A leucine on one of the target's helices lay among aromatic side chains from both chains of an antibody Fv, in a site that also offered prolines, alanines and glutamates. The target was a rhodanese domain-containing protein, or possibly one domain of it, from unclassified Candidatus Saccharibacteria. Nothing here was made or tested in a laboratory; all structures and binding effects were predicted.

Target sequence: MKRIIIDVREPHEYEEDHVEGALNIPPAELLAGAKKLDDVAKDAELILYCKSGSRSNVSIQILKSLGFTNLVNGINAGQVQKKYM

Starting antibody: VH: DVQLQESGPSLVKPSQTLSLTCSVTGDIKNIFAWSWIRKFPGNRLEYMGYVTYSGVTGYNPSLKSRISITRDTSKNQYYLDLNSVTTEDTATYYCANGNFDYWGQGTLVTVSA VL: DIVLTQSPATLSVTPGNSVSLSCRASQSVRNYLHWYQQKSHESPRLLIKAATERVSGIPSRFSGSGSGTDFTLSINSVETEDFGMYFCQQLGSTTFTFGGGTKLEIK

Numbering runs sequentially along each chain, and that leucine was target Leu31. Each mutant was compared with the parent sequence, meaning the best design up to that point.

## Light Tyr32 to glycine

The replacement p.Tyr32Gly removed a light CDR-L1 ring that lay against target Pro11, Pro26 and Glu29 and hydrogen-bonded to Glu29. Predicted binding was far weaker.

Glycine made no lasting contact, and the heavy chain lost packing against target Ala32 and Ile62. New contacts, including a salt bridge from light Arg30 to target Glu29, did not compensate. Tyrosine probably suited this spot by offering both a flat face for the prolines and a hydroxyl for the carboxylate.

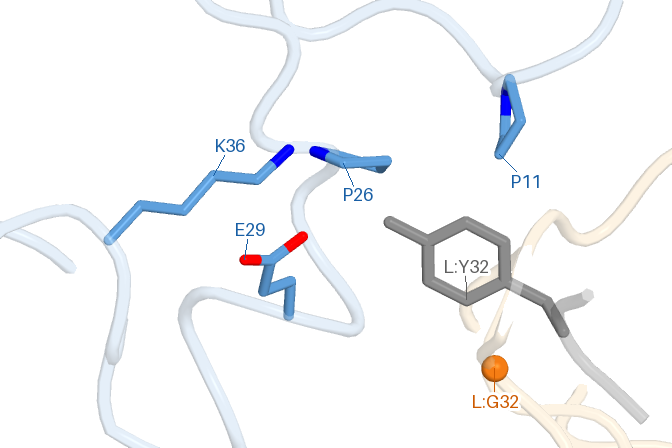
Light p.Tyr32Gly with target Pro11, Pro26, Glu29 and Lys36, showing the old side chain in gray, the new residue in orange and the target in blue. These views use one predicted model apiece and draw its polar contacts as dashes; only those that persist from model to model count as bonds in the text.

## Heavy Tyr50 to phenylalanine

Heavy Tyr50, in CDR-H2, rested on target Leu31, and p.Tyr50Phe took away its hydroxyl. The mutant scored level with the parent sequence and was not adopted.

Phenylalanine kept the Leu31 contact, suggesting that the hydroxyl added little.

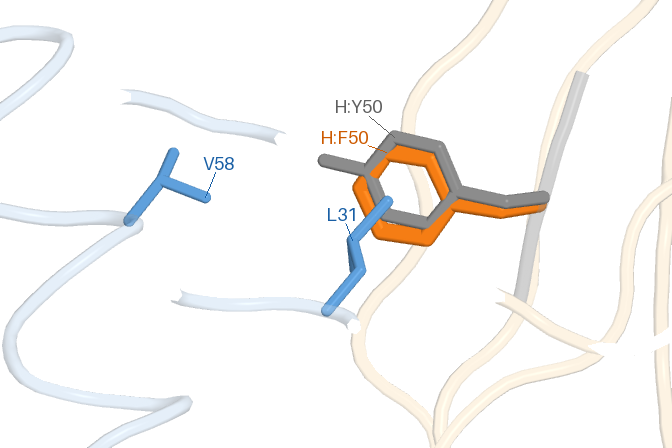
Heavy p.Tyr50Phe beside target Leu31 and Val58.

## Heavy Tyr50 to serine

At the same heavy position, p.Tyr50Ser exchanged the ring on target Leu31 for a small polar side chain. This mutant ranked far worse.

No reliable binding arrangement emerged. Read alongside the phenylalanine result, this pointed to the ring as the useful part, presumably because it covered the hydrophobic leucine.

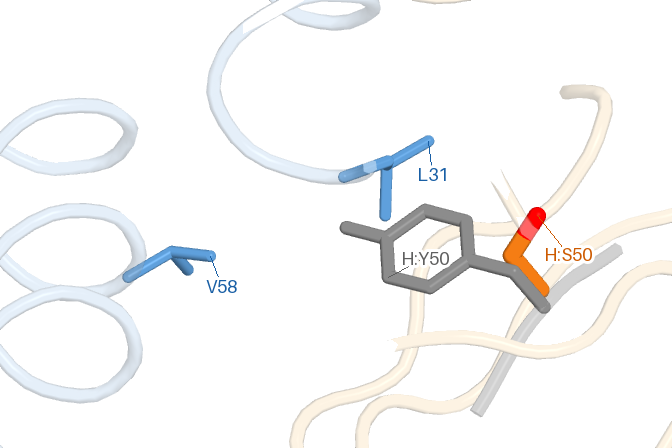
Heavy p.Tyr50Ser beside target Leu31 and Val58.

## Heavy Val56 to leucine

With p.Val56Leu, a longer side chain replaced the heavy CDR-H2 valine that touched target Gln61 and Ile62. Predicted affinity was lower.

Leucine kept Gln61 but lost Ile62, while heavy Thr52 also left Ile62 and heavy Phe32 left target Ala32. Valine's compact shape may have let the loop sit closer to the helix.

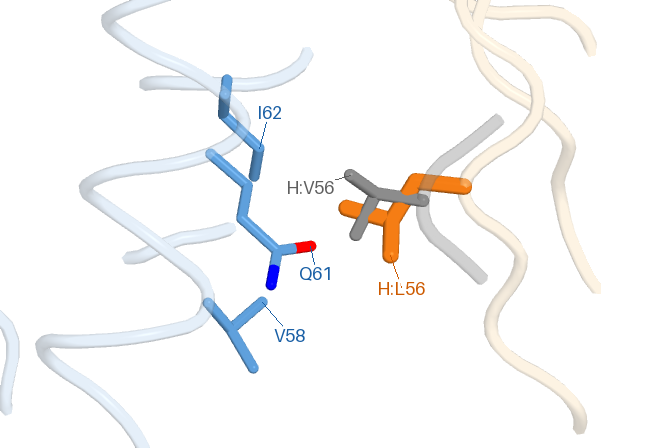
Heavy p.Val56Leu near target Val58, Gln61 and Ile62.

## Heavy Phe32 to aspartate

In CDR-H1, heavy Phe32 spread across target Ala32, Gly33 and Leu66 until p.Phe32Asp substituted a short acid. The modelled interface deteriorated sharply.

The antibody could not be placed with confidence. A carboxylate is costly to bury, and this largely nonpolar patch probably offered it little in return.

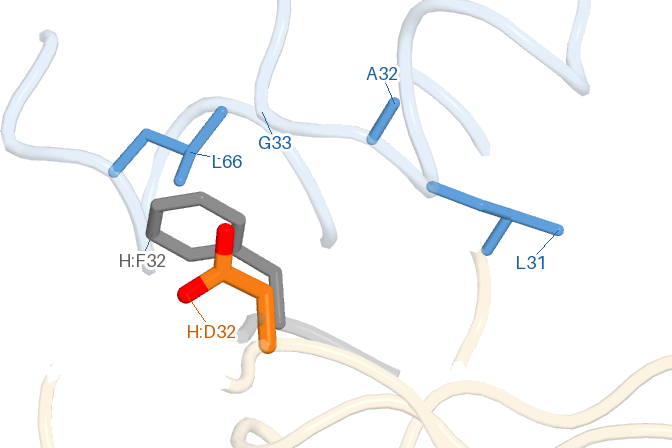
Heavy p.Phe32Asp, laid onto the parent's pose, with target Leu31, Ala32, Gly33 and Leu66.

## Heavy Val56 to glycine

The heavy replacement p.Val56Gly deleted the side chain that met target Gln61 and Ile62. The mutant scored far below the parent sequence.

Its position on the target was uncertain. With both leucine and glycine faring worse, the position appeared to need hydrophobic bulk of about valine's size.

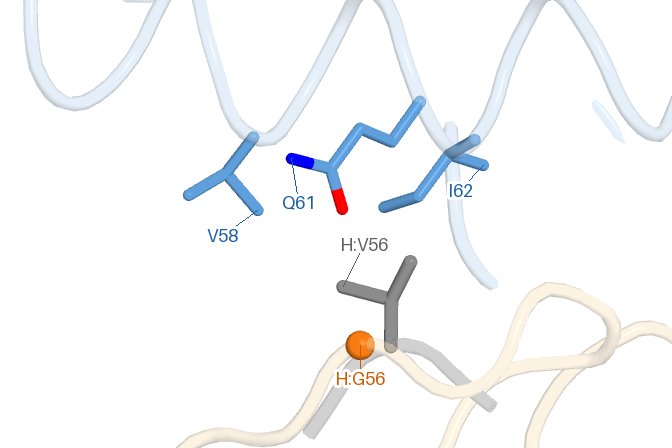
Heavy p.Val56Gly, laid onto the parent's pose, with target Val58, Gln61 and Ile62.

## Light Phe96 to tyrosine

Light Phe96, in CDR-L3, pressed against target Ala28 and Leu31, and p.Phe96Tyr added a hydroxyl to it. Predicted binding became much weaker.

The prediction settled on no dependable pose. The hydroxyl may have lacked room or a hydrogen-bond partner, in contrast to heavy position 50, where either ring served.

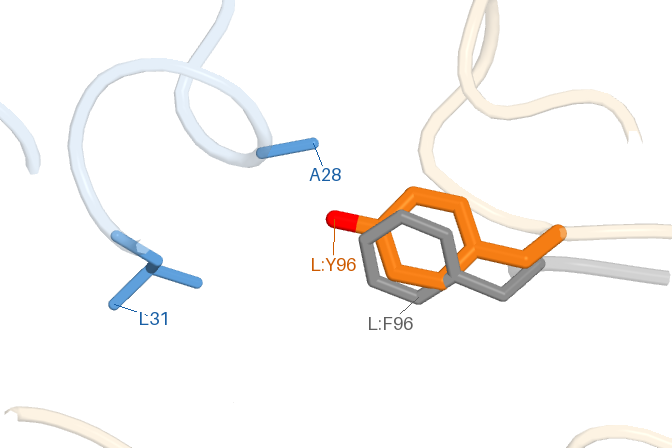
Light p.Phe96Tyr next to target Ala28 and Leu31.

## Heavy Asn99 to phenylalanine

Heavy Asn99, in CDR-H3, only grazed target Ala32, and p.Asn99Phe put a large ring in its place. The result ranked far worse than the parent sequence.

There was no trustworthy pose to inspect. Crowding or a distortion of this short loop was a plausible cause.

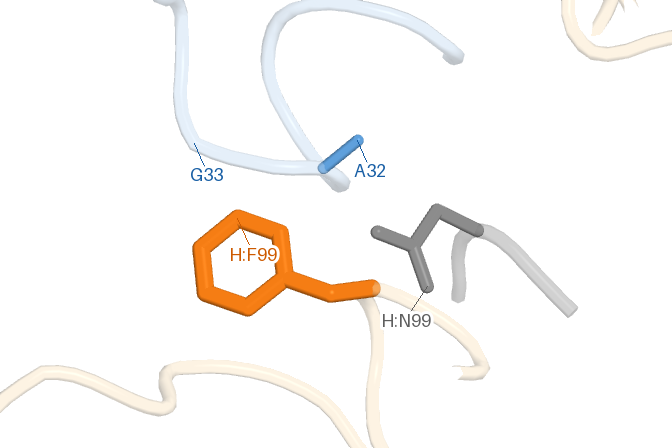
Heavy p.Asn99Phe near target Ala32 and Gly33.

## Light Arg30 to glycine

The replacement p.Arg30Gly removed a light CDR-L1 side chain that lay on target Pro11 and Glu15, hydrogen-bonded to Asn24 and came close to Lys36. Predicted affinity was higher, and this mutant became the parent sequence.

Glycine merely brushed Pro11 and Glu15, and heavy Val56 lost its contact with target Gln61. Relief of the repulsion between arginine and the target lysine may have outweighed these losses, though glycine's backbone freedom could also have helped. A residue with many contacts was therefore not necessarily an asset.

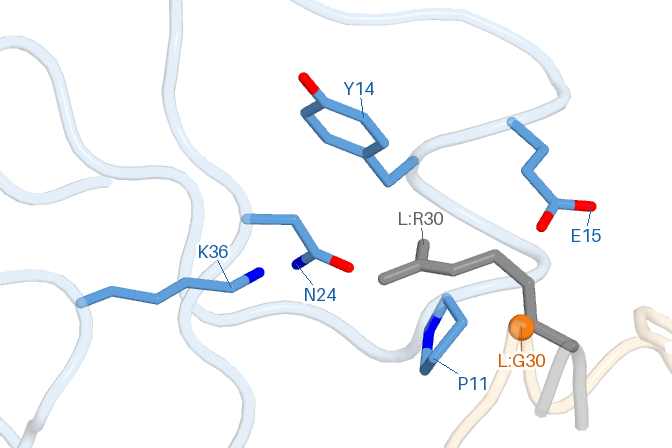
Light p.Arg30Gly among target Pro11, Tyr14, Glu15, Asn24 and Lys36.

## Light Ser28 to aspartate

Light Ser28, in CDR-L1, touched target His12 and hydrogen-bonded to Glu15 before p.Ser28Asp gave it a negative charge. The mutant scored far below the new parent sequence.

Aspartate stayed against His12, with a hydrogen bond between their backbones, but the bond to Glu15 disappeared. Trading a hydroxyl donor for an acid beside a glutamate probably turned attraction into repulsion.

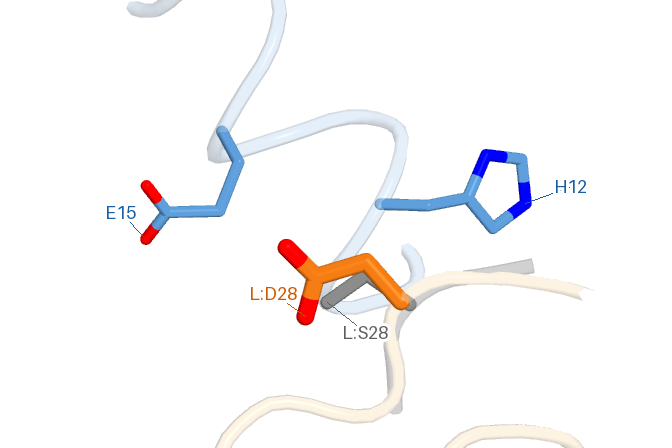
Light p.Ser28Asp beside target His12 and Glu15.

## Light Val29 to tryptophan

Next, p.Val29Trp enlarged a light CDR-L1 residue that had only a glancing contact with target Pro11. The modelled interface deteriorated severely.

No convincing complex was obtained. This position commonly points inward and supports the loop, so tryptophan may have displaced the neighbours that met the target.

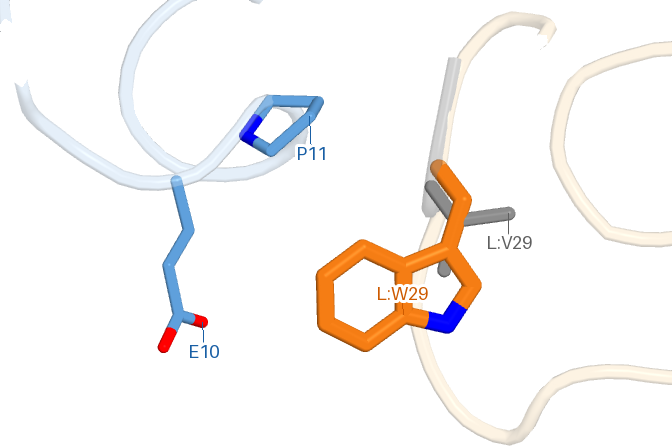
Light p.Val29Trp near target Glu10 and Pro11.

## Light Leu33 to phenylalanine

Light Leu33, in CDR-L1, had no persistent contact with the target, and p.Leu33Phe made it aromatic. Predicted binding was stronger, so the replacement was carried forward alongside light Gly30.

Phenylalanine did not engage the target either, leaving the gain unexplained by contacts. Firmer packing beneath neighbouring light Tyr32 was one possibility.

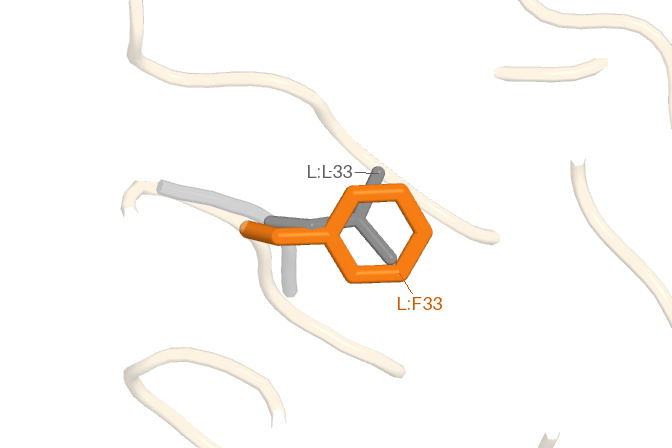
Light p.Leu33Phe, with no target residue near enough to be drawn.

## Light Phe96 to leucine

Back in light CDR-L3, p.Phe96Leu exchanged the ring on target Ala28 and Leu31 for a smaller aliphatic group. The mutant ranked worse than the parent sequence.

Leucine held neither contact steadily. Together with the tyrosine result, this suggested a need for phenylalanine's reach without a polar tip.

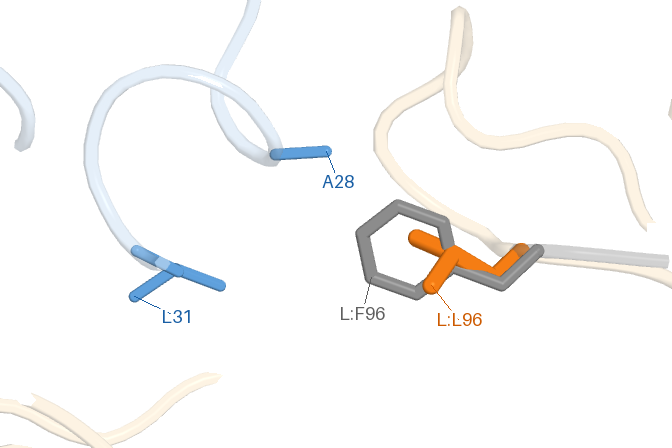
Light p.Phe96Leu next to target Ala28 and Leu31.

## Light Thr95 to proline

The light replacement p.Thr95Pro constrained the CDR-L3 backbone at a residue with no steady hold on the target. Predicted affinity came out lower.

Proline made no lasting contact either, although light Ser93 gained a hydrogen bond to target Glu10. The contacts did not explain the decline, which may have reflected altered loop geometry.

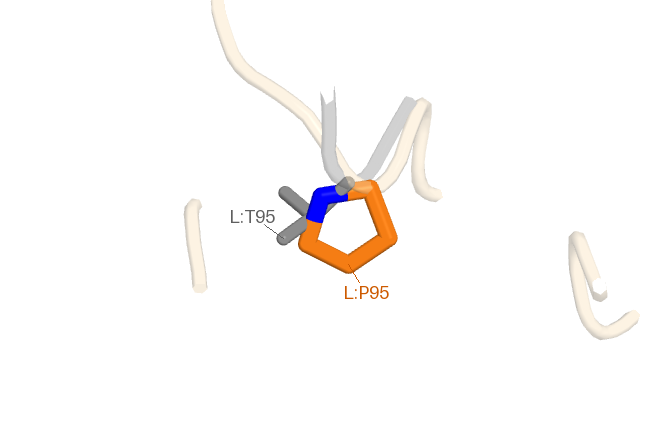
Light p.Thr95Pro, with no target residue within drawing distance.

## Heavy Asn99 to leucine

By now heavy Asn99 rested against target Ala32, and p.Asn99Leu made it hydrophobic at a similar size. Predicted binding was far weaker.

Leucine still touched Ala32, so lost contact was not the explanation. Since phenylalanine had also fared badly, asparagine's polar amide or shape may have supported CDR-H3.

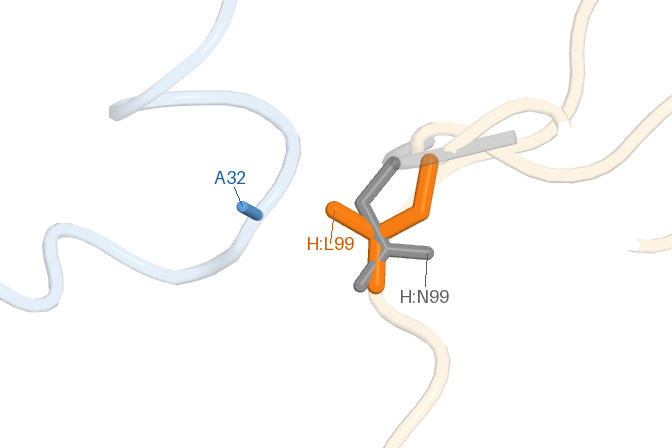
Heavy p.Asn99Leu beside target Ala32.

## What the predictions favored

The best design carried light p.Arg30Gly + p.Leu33Phe. It ranked far better than the starting antibody, and its interface was predicted with confidence.

Final antibody: VH: DVQLQESGPSLVKPSQTLSLTCSVTGDIKNIFAWSWIRKFPGNRLEYMGYVTYSGVTGYNPSLKSRISITRDTSKNQYYLDLNSVTTEDTATYYCANGNFDYWGQGTLVTVSA VL: DIVLTQSPATLSVTPGNSVSLSCRASQSVGNYFHWYQQKSHESPRLLIKAATERVSGIPSRFSGSGSGTDFTLSINSVETEDFGMYFCQQLGSTTFTFGGGTKLEIK

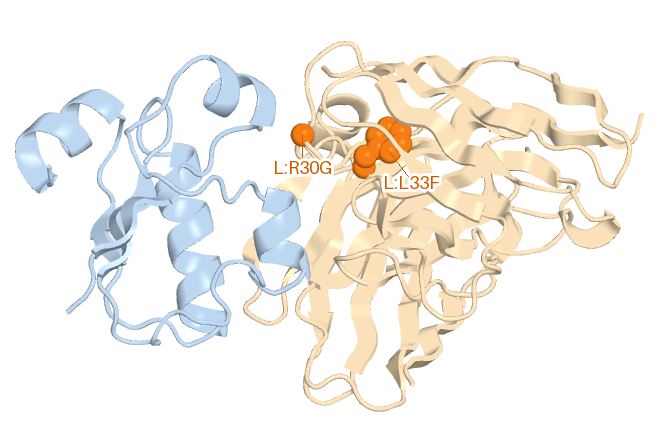
The final complex, with the target in pale blue, the antibody in pale orange and the residues changed from the start as orange spheres.

On the hydrophobic part of the site, the predictions favored closely fitted nonpolar side chains. Target Leu31 called for tyrosine or phenylalanine at heavy 50 and phenylalanine at light 96, which also covered Ala28. Heavy Phe32 suited target Ala32, Gly33 and Leu66, while compact heavy Val56 suited Ile62.

The more polar part favored hydroxyl groups. Light Tyr32 covered target Pro11 and Pro26 and, in the final model, hydrogen-bonded to Glu29 and Lys36, while light Ser28 bonded to Glu15. Glycine was preferred to arginine at light 30, near target Lys36, and phenylalanine to leucine at light 33, away from direct contact.

The predictions argued against stripping away the contact rings, placing acids at light 28 or heavy 32, and adding a hydroxyl at light 96. They also disfavored tryptophan at light 29, proline at light 95 and hydrophobic substitutes for heavy Asn99, even though the original residues there touched the target little or not at all.